The target is 4a-hydroxytetrahydrobiopterin dehydratase from Gammaproteobacteria, possibly one domain of it.

Target sequence: MLVKKFTFDDYETALAFTNAVAELAEAEGHHPKLILEWGLVYVSWWTHKINGLHKNDFICAAKTDLLYQS

Starting nanobody, numbered sequentially along the chain: DVQLVESGGGSVQAGGSLRLSCAASGKLRGIYSMGWFRQAPGKEREGVAAGVRRLDTTYYADSVKGRFTVSLDNAENTVYLQMNSLKPEDTALYYCAAWRGLNFEYRGRGSFFYWGQGTQVTVSS

Computed backbone of the complex, before any changes:
Amino acid sequence: MLVKKFTFDDYETALAFTNAVAELAEAEGHHPKLILEWGLVYVSWWTHKINGLHKNDFICAAKTDLLYQS
Amino acid sequence: DVQLVESGGGSVQAGGSLRLSCAASGKLRGIYSMGWFRQAPGKEREGVAAGVRRLDTTYYADSVKGRFTVSLDNAENTVYLQMNSLKPEDTALYYCAAWRGLNFEYRGRGSFFYWGQGTQVTVSS
């Protein structure tokens, strides 16, 4: 799994990021595990079929990082 | 807060082109998309085109696909709409918007949308 922790000033901004990543996932046809906590979002990418990592996991992780930098 | 200032509207004959600009200022952290909506008299406001900040992802309404191009300048926090092959049916008040989602179809999330004042585009036959 590609797991990354993202931090925010409050719950509302963490929620907005969570929703943005979910929308990215739908557009890419590839879906992460998302954990939302107050001021924190954990995003985990992996490919269940191969019990590991596929190219799409790295692409989605990179796009997630770019969204966070917004 | 986020402030949006549109420019570039006007009148043009069918087949012509216009370029809209919208500069954003203020607190943009957590704003993932910028784009354009329009409203013609007697019609509901509709999404036209949107881009995701820092990504290459763009979205277009079917009615403008192939004719309109949205682009973002991330350094200047400015979104553009290049409108080519304009038709009278494109006549509307065009609004710049900035929001926390990625898709312009999520317009029902009003508390997370910022809107400009609008700029009129009029296409005569």

Binding was never measured; all structures and outcomes here are computed predictions.

The first step combined Arg29→Ala, Tyr59→Asp and Arg109→Asn, and predicted affinity stayed about level with the starting design. In CDR1, Arg29 had only grazed the target's Thr7, Phe8, Tyr68 and Ser70, and alanine brushed Thr13 instead. Tyr59 gave up a faint contact with target Ala27, while position 109 made no steady contact either way. The binder's Arg100 replaced its Phe112 in packing on target Glu12. These peripheral changes apparently cost little, and the start remained the working design.

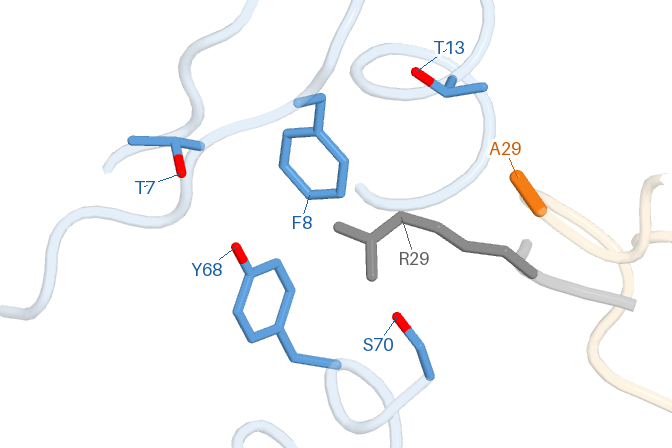
Arg29→Ala near target Thr7, Phe8, Thr13, Tyr68 and Ser70, with the old side chain gray, the new one orange and target residues blue. Here and below, any dashes link polar atoms that lie close in one sampled model; the discussion ignores those that don't recur across predictions.

With Arg29→Ser, Arg54→Gly and Leu55→Val, modelled recognition of the target was far poorer. In CDR2, Arg54 had rested on the target's Leu66, Gln69 and Ser70 and hydrogen-bonded to the Gln69 backbone, while Leu55 lay against Lys63, Leu66 and Leu67. The variant could not be placed reliably, so the cause was uncertain, though glycine may have left the loop too flexible.

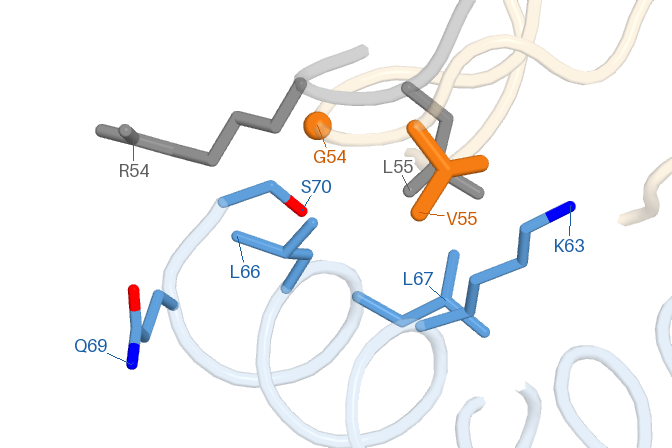
Leu55→Val and Arg54→Gly beside target Lys63, Leu66, Leu67, Gln69 and Ser70.

Modelling suggested that, upon Arg53→Lys, Leu55→Ile and Leu102→Glu, the binder lost much of its affinity. No dependable pose emerged. The first two mutations were conservative, but Leu102 in CDR3 had packed against the target's Ala20, Glu23 and Leu24, with a backbone hydrogen bond to Glu23. A carboxylate on that largely nonpolar patch, beside another acid, was a plausible liability.

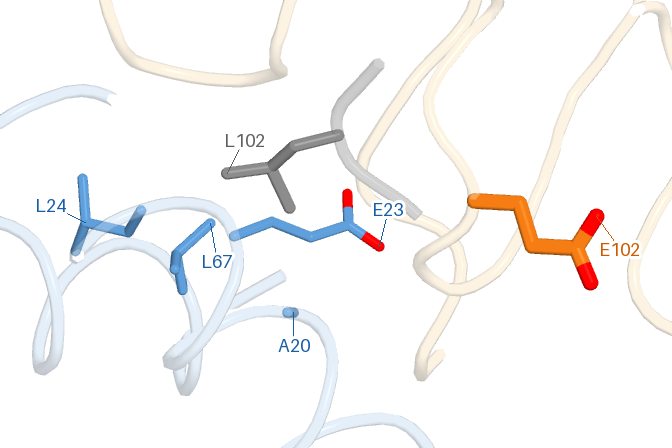
Leu102→Glu, laid onto the earlier design's pose, with target Ala20, Glu23, Leu24 and Leu67.

For Leu55→Met, Leu102→Glu, Tyr106→Pro and Phe112→Thr, the takeaway was a sharp deterioration in predicted binding. The variant had no well-defined position on the target. It repeated the acid at 102, while also replacing Tyr106, which skimmed target Glu23, and Phe112, which leaned on Glu12. Suspicion of Glu102 grew, although proline could also have distorted CDR3.

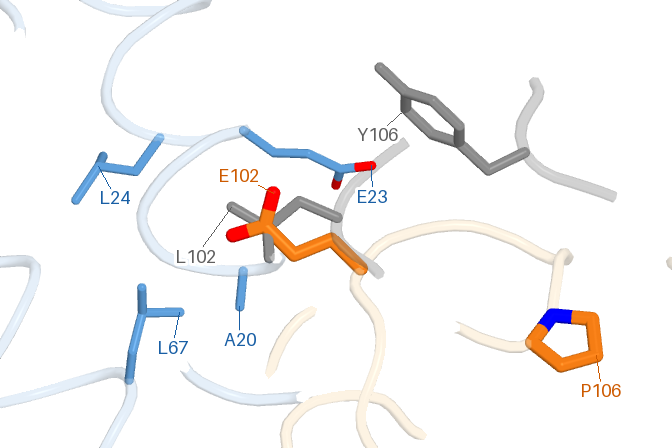
Leu102→Glu and Tyr106→Pro near target Ala20, Glu23, Leu24 and Leu67.

In the variant carrying Tyr32→Thr, Arg53→Phe, Arg54→Thr and Asn103→Arg, the computed interaction was greatly weakened. Tyr32 in CDR1 had spanned the target's Phe17, Ala20, Leu67 and Ser70, a surface that threonine was probably too small to cover. Arg54's contacts and the backbone hydrogen bond from Asn103 to target Glu23 were also at stake, and without a trustworthy pose the effects could not be separated.

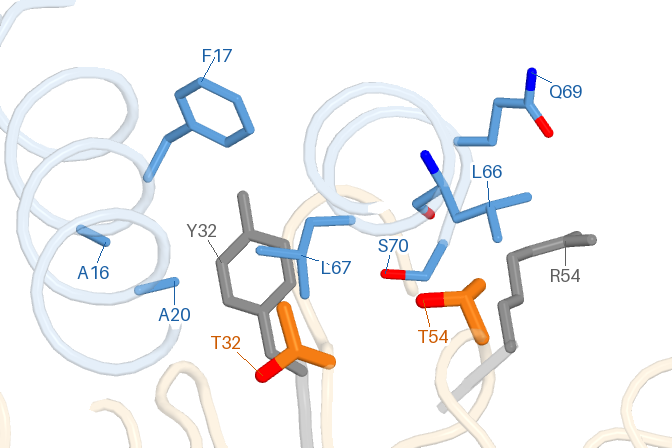
Tyr32→Thr and Arg54→Thr among target Phe17, Ala20, Leu66, Leu67, Gln69 and Ser70.

The predicted effect of Tyr32→Phe, Leu55→Glu and Tyr106→Ile was a large drop in target engagement. Phenylalanine kept the ring at 32, but glutamate put a charge where leucine had met the target's Leu66 and Leu67. That mismatch may have mattered, even with target Lys63 nearby, but the model gave no convincing complex to check.

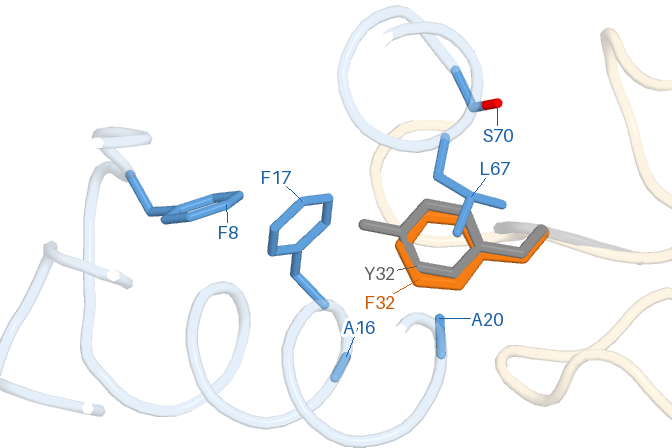
Tyr32→Phe facing target Phe17, Ala20, Leu67 and Ser70.

After Ile31→Asn, Arg53→Gln and Arg54→Tyr, affinity was predicted to sink far below the working design's. Ile31 and Arg53 had made only glancing contact with target Ser70, so Arg54 was the only substantial contact replaced. A rigid ring may have fitted poorly against the end of the target chain, or Ile31 may have supported its own loop. The binder's placement was unresolved.

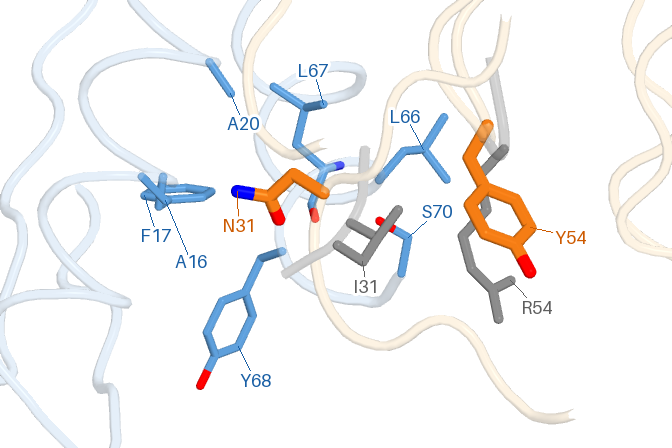
Arg54→Tyr and Ile31→Asn near target Phe17, Leu66, Leu67, Tyr68 and Ser70.

With Phe112→Arg alone, modelled recognition was essentially intact. Phenylalanine had packed on target Glu12, whereas arginine found no lasting partner despite its complementary charge. The contact therefore seemed dispensable, and the working design was left unchanged.

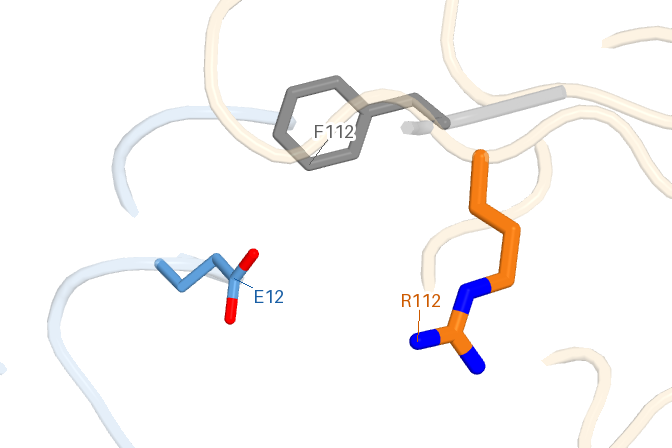
Phe112→Arg beside target Glu12.

Modelling suggested that, upon Leu55→Val, the binder gained affinity. Valine kept the packing on target Lys63 and Leu67 but let go of Leu66. Elsewhere, the binder's Asp56 formed a salt bridge with Lys63, while also nearing the like-charged Glu28, and its Gly30 made a backbone-to-backbone hydrogen bond with Ser70. Arg54 lost its bond to Gln69. The shorter side chain may have let the loops settle differently, and it was now an unlikely sole cause of the second step's loss. This became the working design.

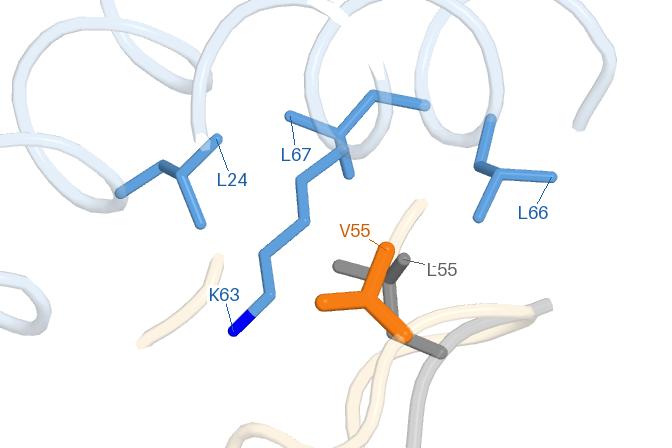
Leu55→Val among target Leu24, Lys63, Leu66 and Leu67.

For Asp56→Glu, Leu102→Pro and Gly110→Glu, predicted binding deteriorated badly, and no reliable pose remained. Each mutation carried a risk. The acid at 56 was lengthened between the target's Lys63 and Glu28, proline at 102 constrained a backbone that had hydrogen-bonded to Glu23, and a new acid at 110 arrived near Glu12.

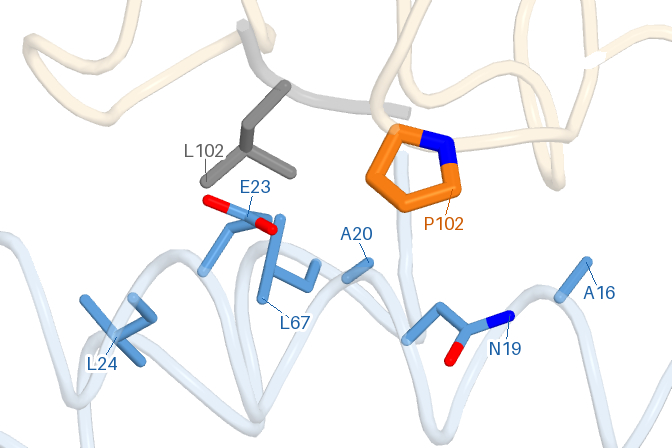
Leu102→Pro against target Ala20, Glu23 and Leu24.

With Val55→His, Leu102→Phe and Tyr106→Arg, the modelled interaction was much weaker. Rings replaced two aliphatic side chains that had sat directly on the target's helices, and the hydrogen bond from Tyr106 to target Asn19 was given up. Crowding at 55 or 102 was a reasonable guess, though the complex was too uncertain to confirm it.

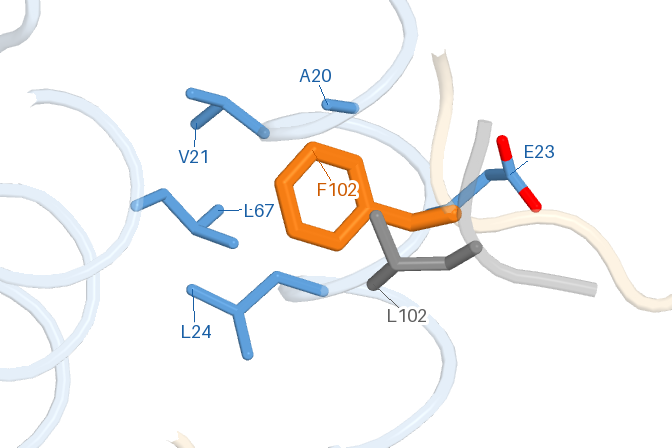
Leu102→Phe, laid onto the earlier design's pose, with target Ala20, Val21, Glu23, Leu24 and Leu67.

Gly30→Asn, Tyr106→Arg and Gly108→Tyr improved predicted engagement over the working design. Arg106 exchanged tyrosine's bond to target Asn19 for packing and a salt bridge with Glu23. Tyr108, where glycine had made no steady contact, lay on Asn19 and Glu23 and hydrogen-bonded to the latter. Asn30 packed on target Thr13 in place of glycine's backbone bond to Ser70. Fuller coverage of this helix probably helped, though no mutation could be credited individually. All three were carried forward, and Arg106 now looked an unlikely culprit in the preceding step.

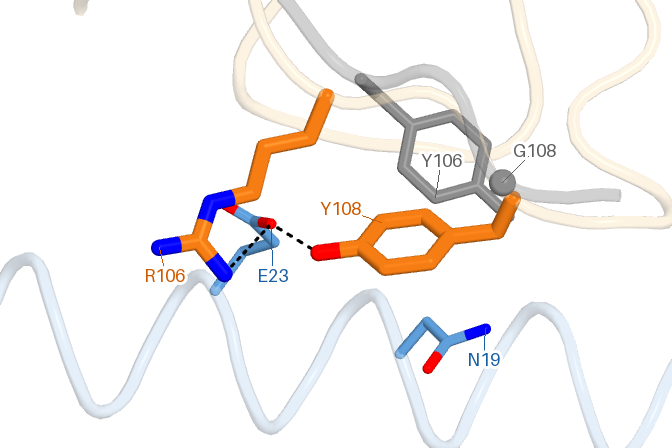
Tyr106→Arg and Gly108→Tyr beside target Asn19 and Glu23.

With Arg54→Ser, Thr57→Ile, Glu105→Arg and Gly110→Ser, predicted affinity rose above the working design's. Ser54 left target Gln69 but stayed on Leu66 and hydrogen-bonded to its backbone. Ile57 turned a marginal contact with target Ala27 into packing, and Ser110 settled on Leu15 and Ala16. Position 105 stayed out of steady contact, though its charge reversal may have suited the acidic surface. Asp56 lost both its salt bridge to Lys63 and its unfavorable approach to Glu28, and Tyr108 lost its bond to Glu23. Closer fit seemed to outweigh the lost polar contacts, and all four mutations joined the working design.

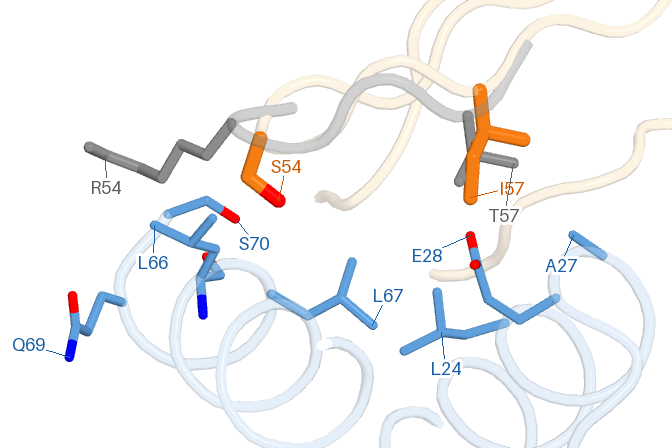
Arg54→Ser and Thr57→Ile near target Leu24, Ala27, Glu28, Leu66, Leu67 and Gln69.

In the Arg29→Lys variant, computed recognition was about the same. Arginine had by now formed a hydrogen bond to target Tyr68, whereas lysine merely brushed Asp9. That bond apparently added little, in keeping with the earlier tolerance of alanine. The working design kept Arg29.

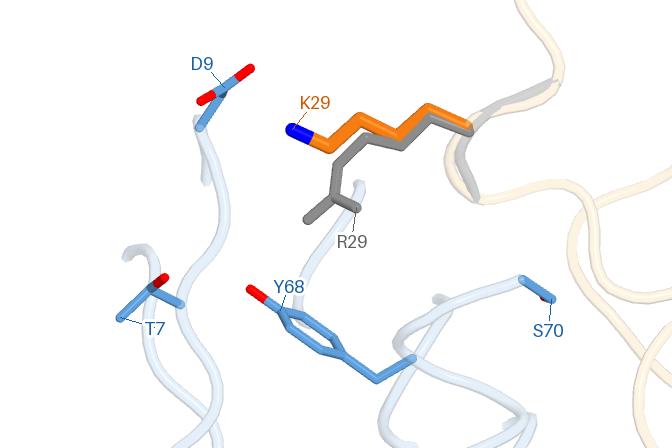
Arg29→Lys near target Thr7, Asp9, Tyr68 and Ser70.

Modelling suggested that, upon Arg53→Ile, Asn103→Ser and Ser110→Gly, the binder lost affinity. Position 53 still only skimmed target Ser70, and Ser103 kept the backbone bond to Glu23 while adding hydrogen bonding of its own. However, Gly110 gave up the packing on target Leu15 and Ala16, and the binder's Arg106 no longer packed on Glu23. A looser CDR3 was a likely explanation, and the mutations were dropped.

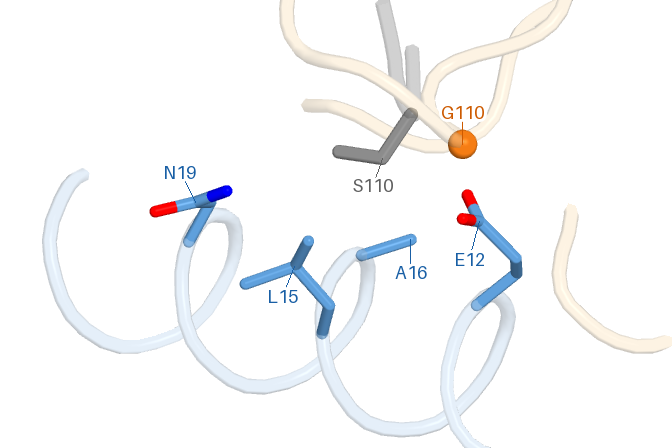
Ser110→Gly beside target Glu12, Leu15, Ala16 and Asn19.

For Tyr32→Thr alone, the takeaway was a severe loss of predicted binding. Tyrosine had covered the target's Phe17, Ala20 and Leu67, bridging two helices, and with threonine the model could no longer seat the binder with confidence. This isolated mutation marked Tyr32 as a likely anchor and may also explain the fifth step.

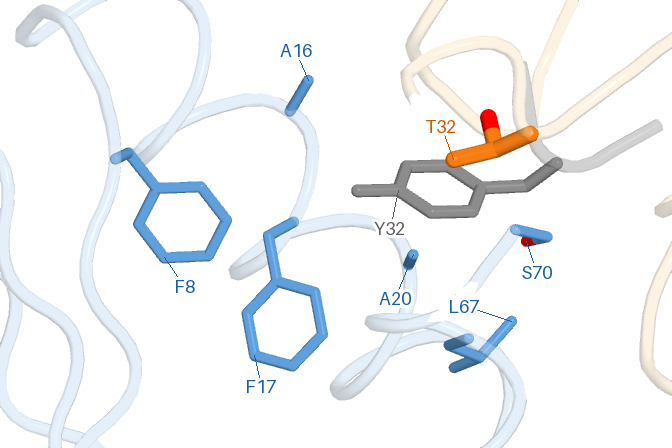
Tyr32→Thr facing target Phe17, Ala20 and Leu67.

With Asn30→Val, Arg53→Tyr and Ser54→Asp, the predicted interaction was heavily weakened, leaving no credible pose. Asn30 had rested on target Thr13, Arg53 had grazed Ser70, and Ser54 had bonded to the Leu66 backbone. Aspartate cannot ordinarily donate a hydrogen bond to a backbone carbonyl, which may have contributed alongside the other two mutations.

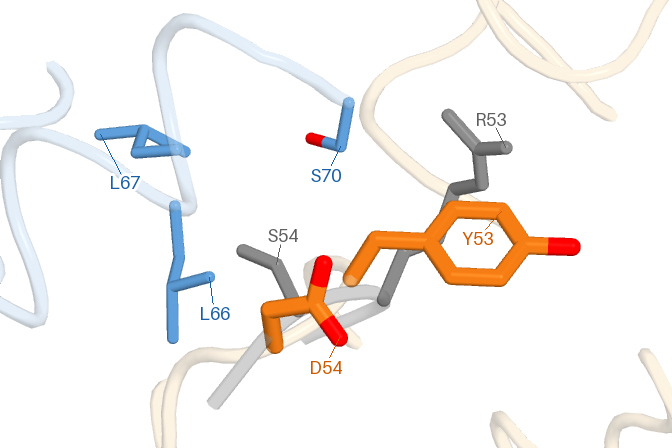
Ser54→Asp and Arg53→Tyr near target Leu66, Leu67 and Ser70.

Tyr32→Phe, Arg53→Ile, Ser54→Val and Asn103→Ser reduced modelled engagement far below that of the working design. Phe32 still covered target Phe17, Ala20 and Leu67, and Ser103 kept the backbone bond to Glu23. Val54 packed on target Leu66, Leu67 and Ser70 but lacked serine's hydrogen bond, and Ile53 lost a faint contact with Ser70. These modest changes did not explain so large a loss, although Ile53 and Ser103 had also appeared together in an earlier weakened variant.

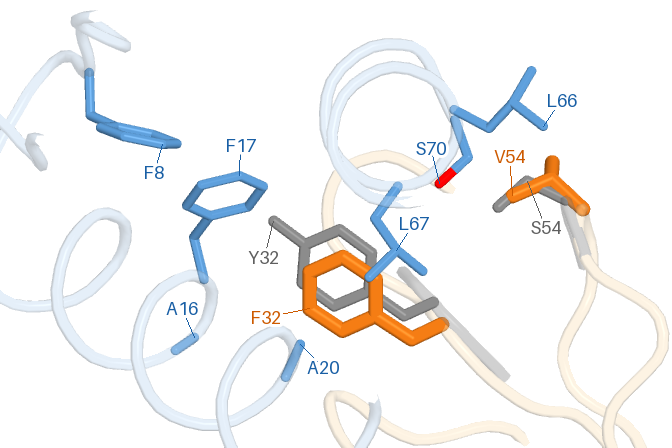
Tyr32→Phe and Ser54→Val among target Phe17, Ala20, Leu66, Leu67 and Ser70.

The best design overall carried Gly30→Asn, Arg54→Ser, Leu55→Val, Thr57→Ile, Glu105→Arg, Tyr106→Arg, Gly108→Tyr and Gly110→Ser. It was predicted to bind far better than the start, with a confidently modelled interface.

Final sequence: DVQLVESGGGSVQAGGSLRLSCAASGKLRNIYSMGWFRQAPGKEREGVAAGVRSVDITYYADSVKGRFTVSLDNAENTVYLQMNSLKPEDTALYYCAAWRGLNFRRRYRSSFFYWGQGTQVTVSS

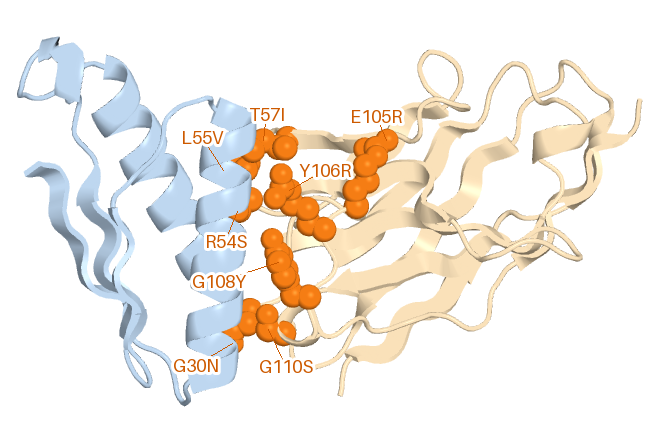
The final complex, with the target pale blue, the binder pale orange and side chains that differ from the start shown as orange spheres.

The predictions favored a binder that covered the target's helical face from Thr13 to Ala27, together with Lys63, Leu66 and Leu67. The clearest requirements came from single mutations: tyrosine rather than a small residue at binder position 32, over target Phe17, Ala20 and Leu67, and compact, nonpolar valine rather than leucine at 55. Leu102 also appeared central, packing on target Ala20, Glu23 and Leu24 while its backbone and that of Asn103 bonded to Glu23.

Around this core, grouped mutations favored a small hydrogen-bond donor at 54 for the target's Leu66 backbone, a hydrophobic residue at 57 for Ala27, arginine at 106 for Glu23, an aromatic at 108 for Asn19, serine at 110 for Leu15 and Ala16, and asparagine at 30 for Thr13. Binder positions 29 and 112 tolerated change, as did 59 and 109 in combination.

The predictions argued against shrinking Tyr32 and, less directly, against acids or rings at 55 and 102, proline at 102 and an acid at 54. Every variant that replaced Arg53 also scored a predicted loss despite that residue's minimal contact, but it was never mutated alone, so keeping it was only a precaution.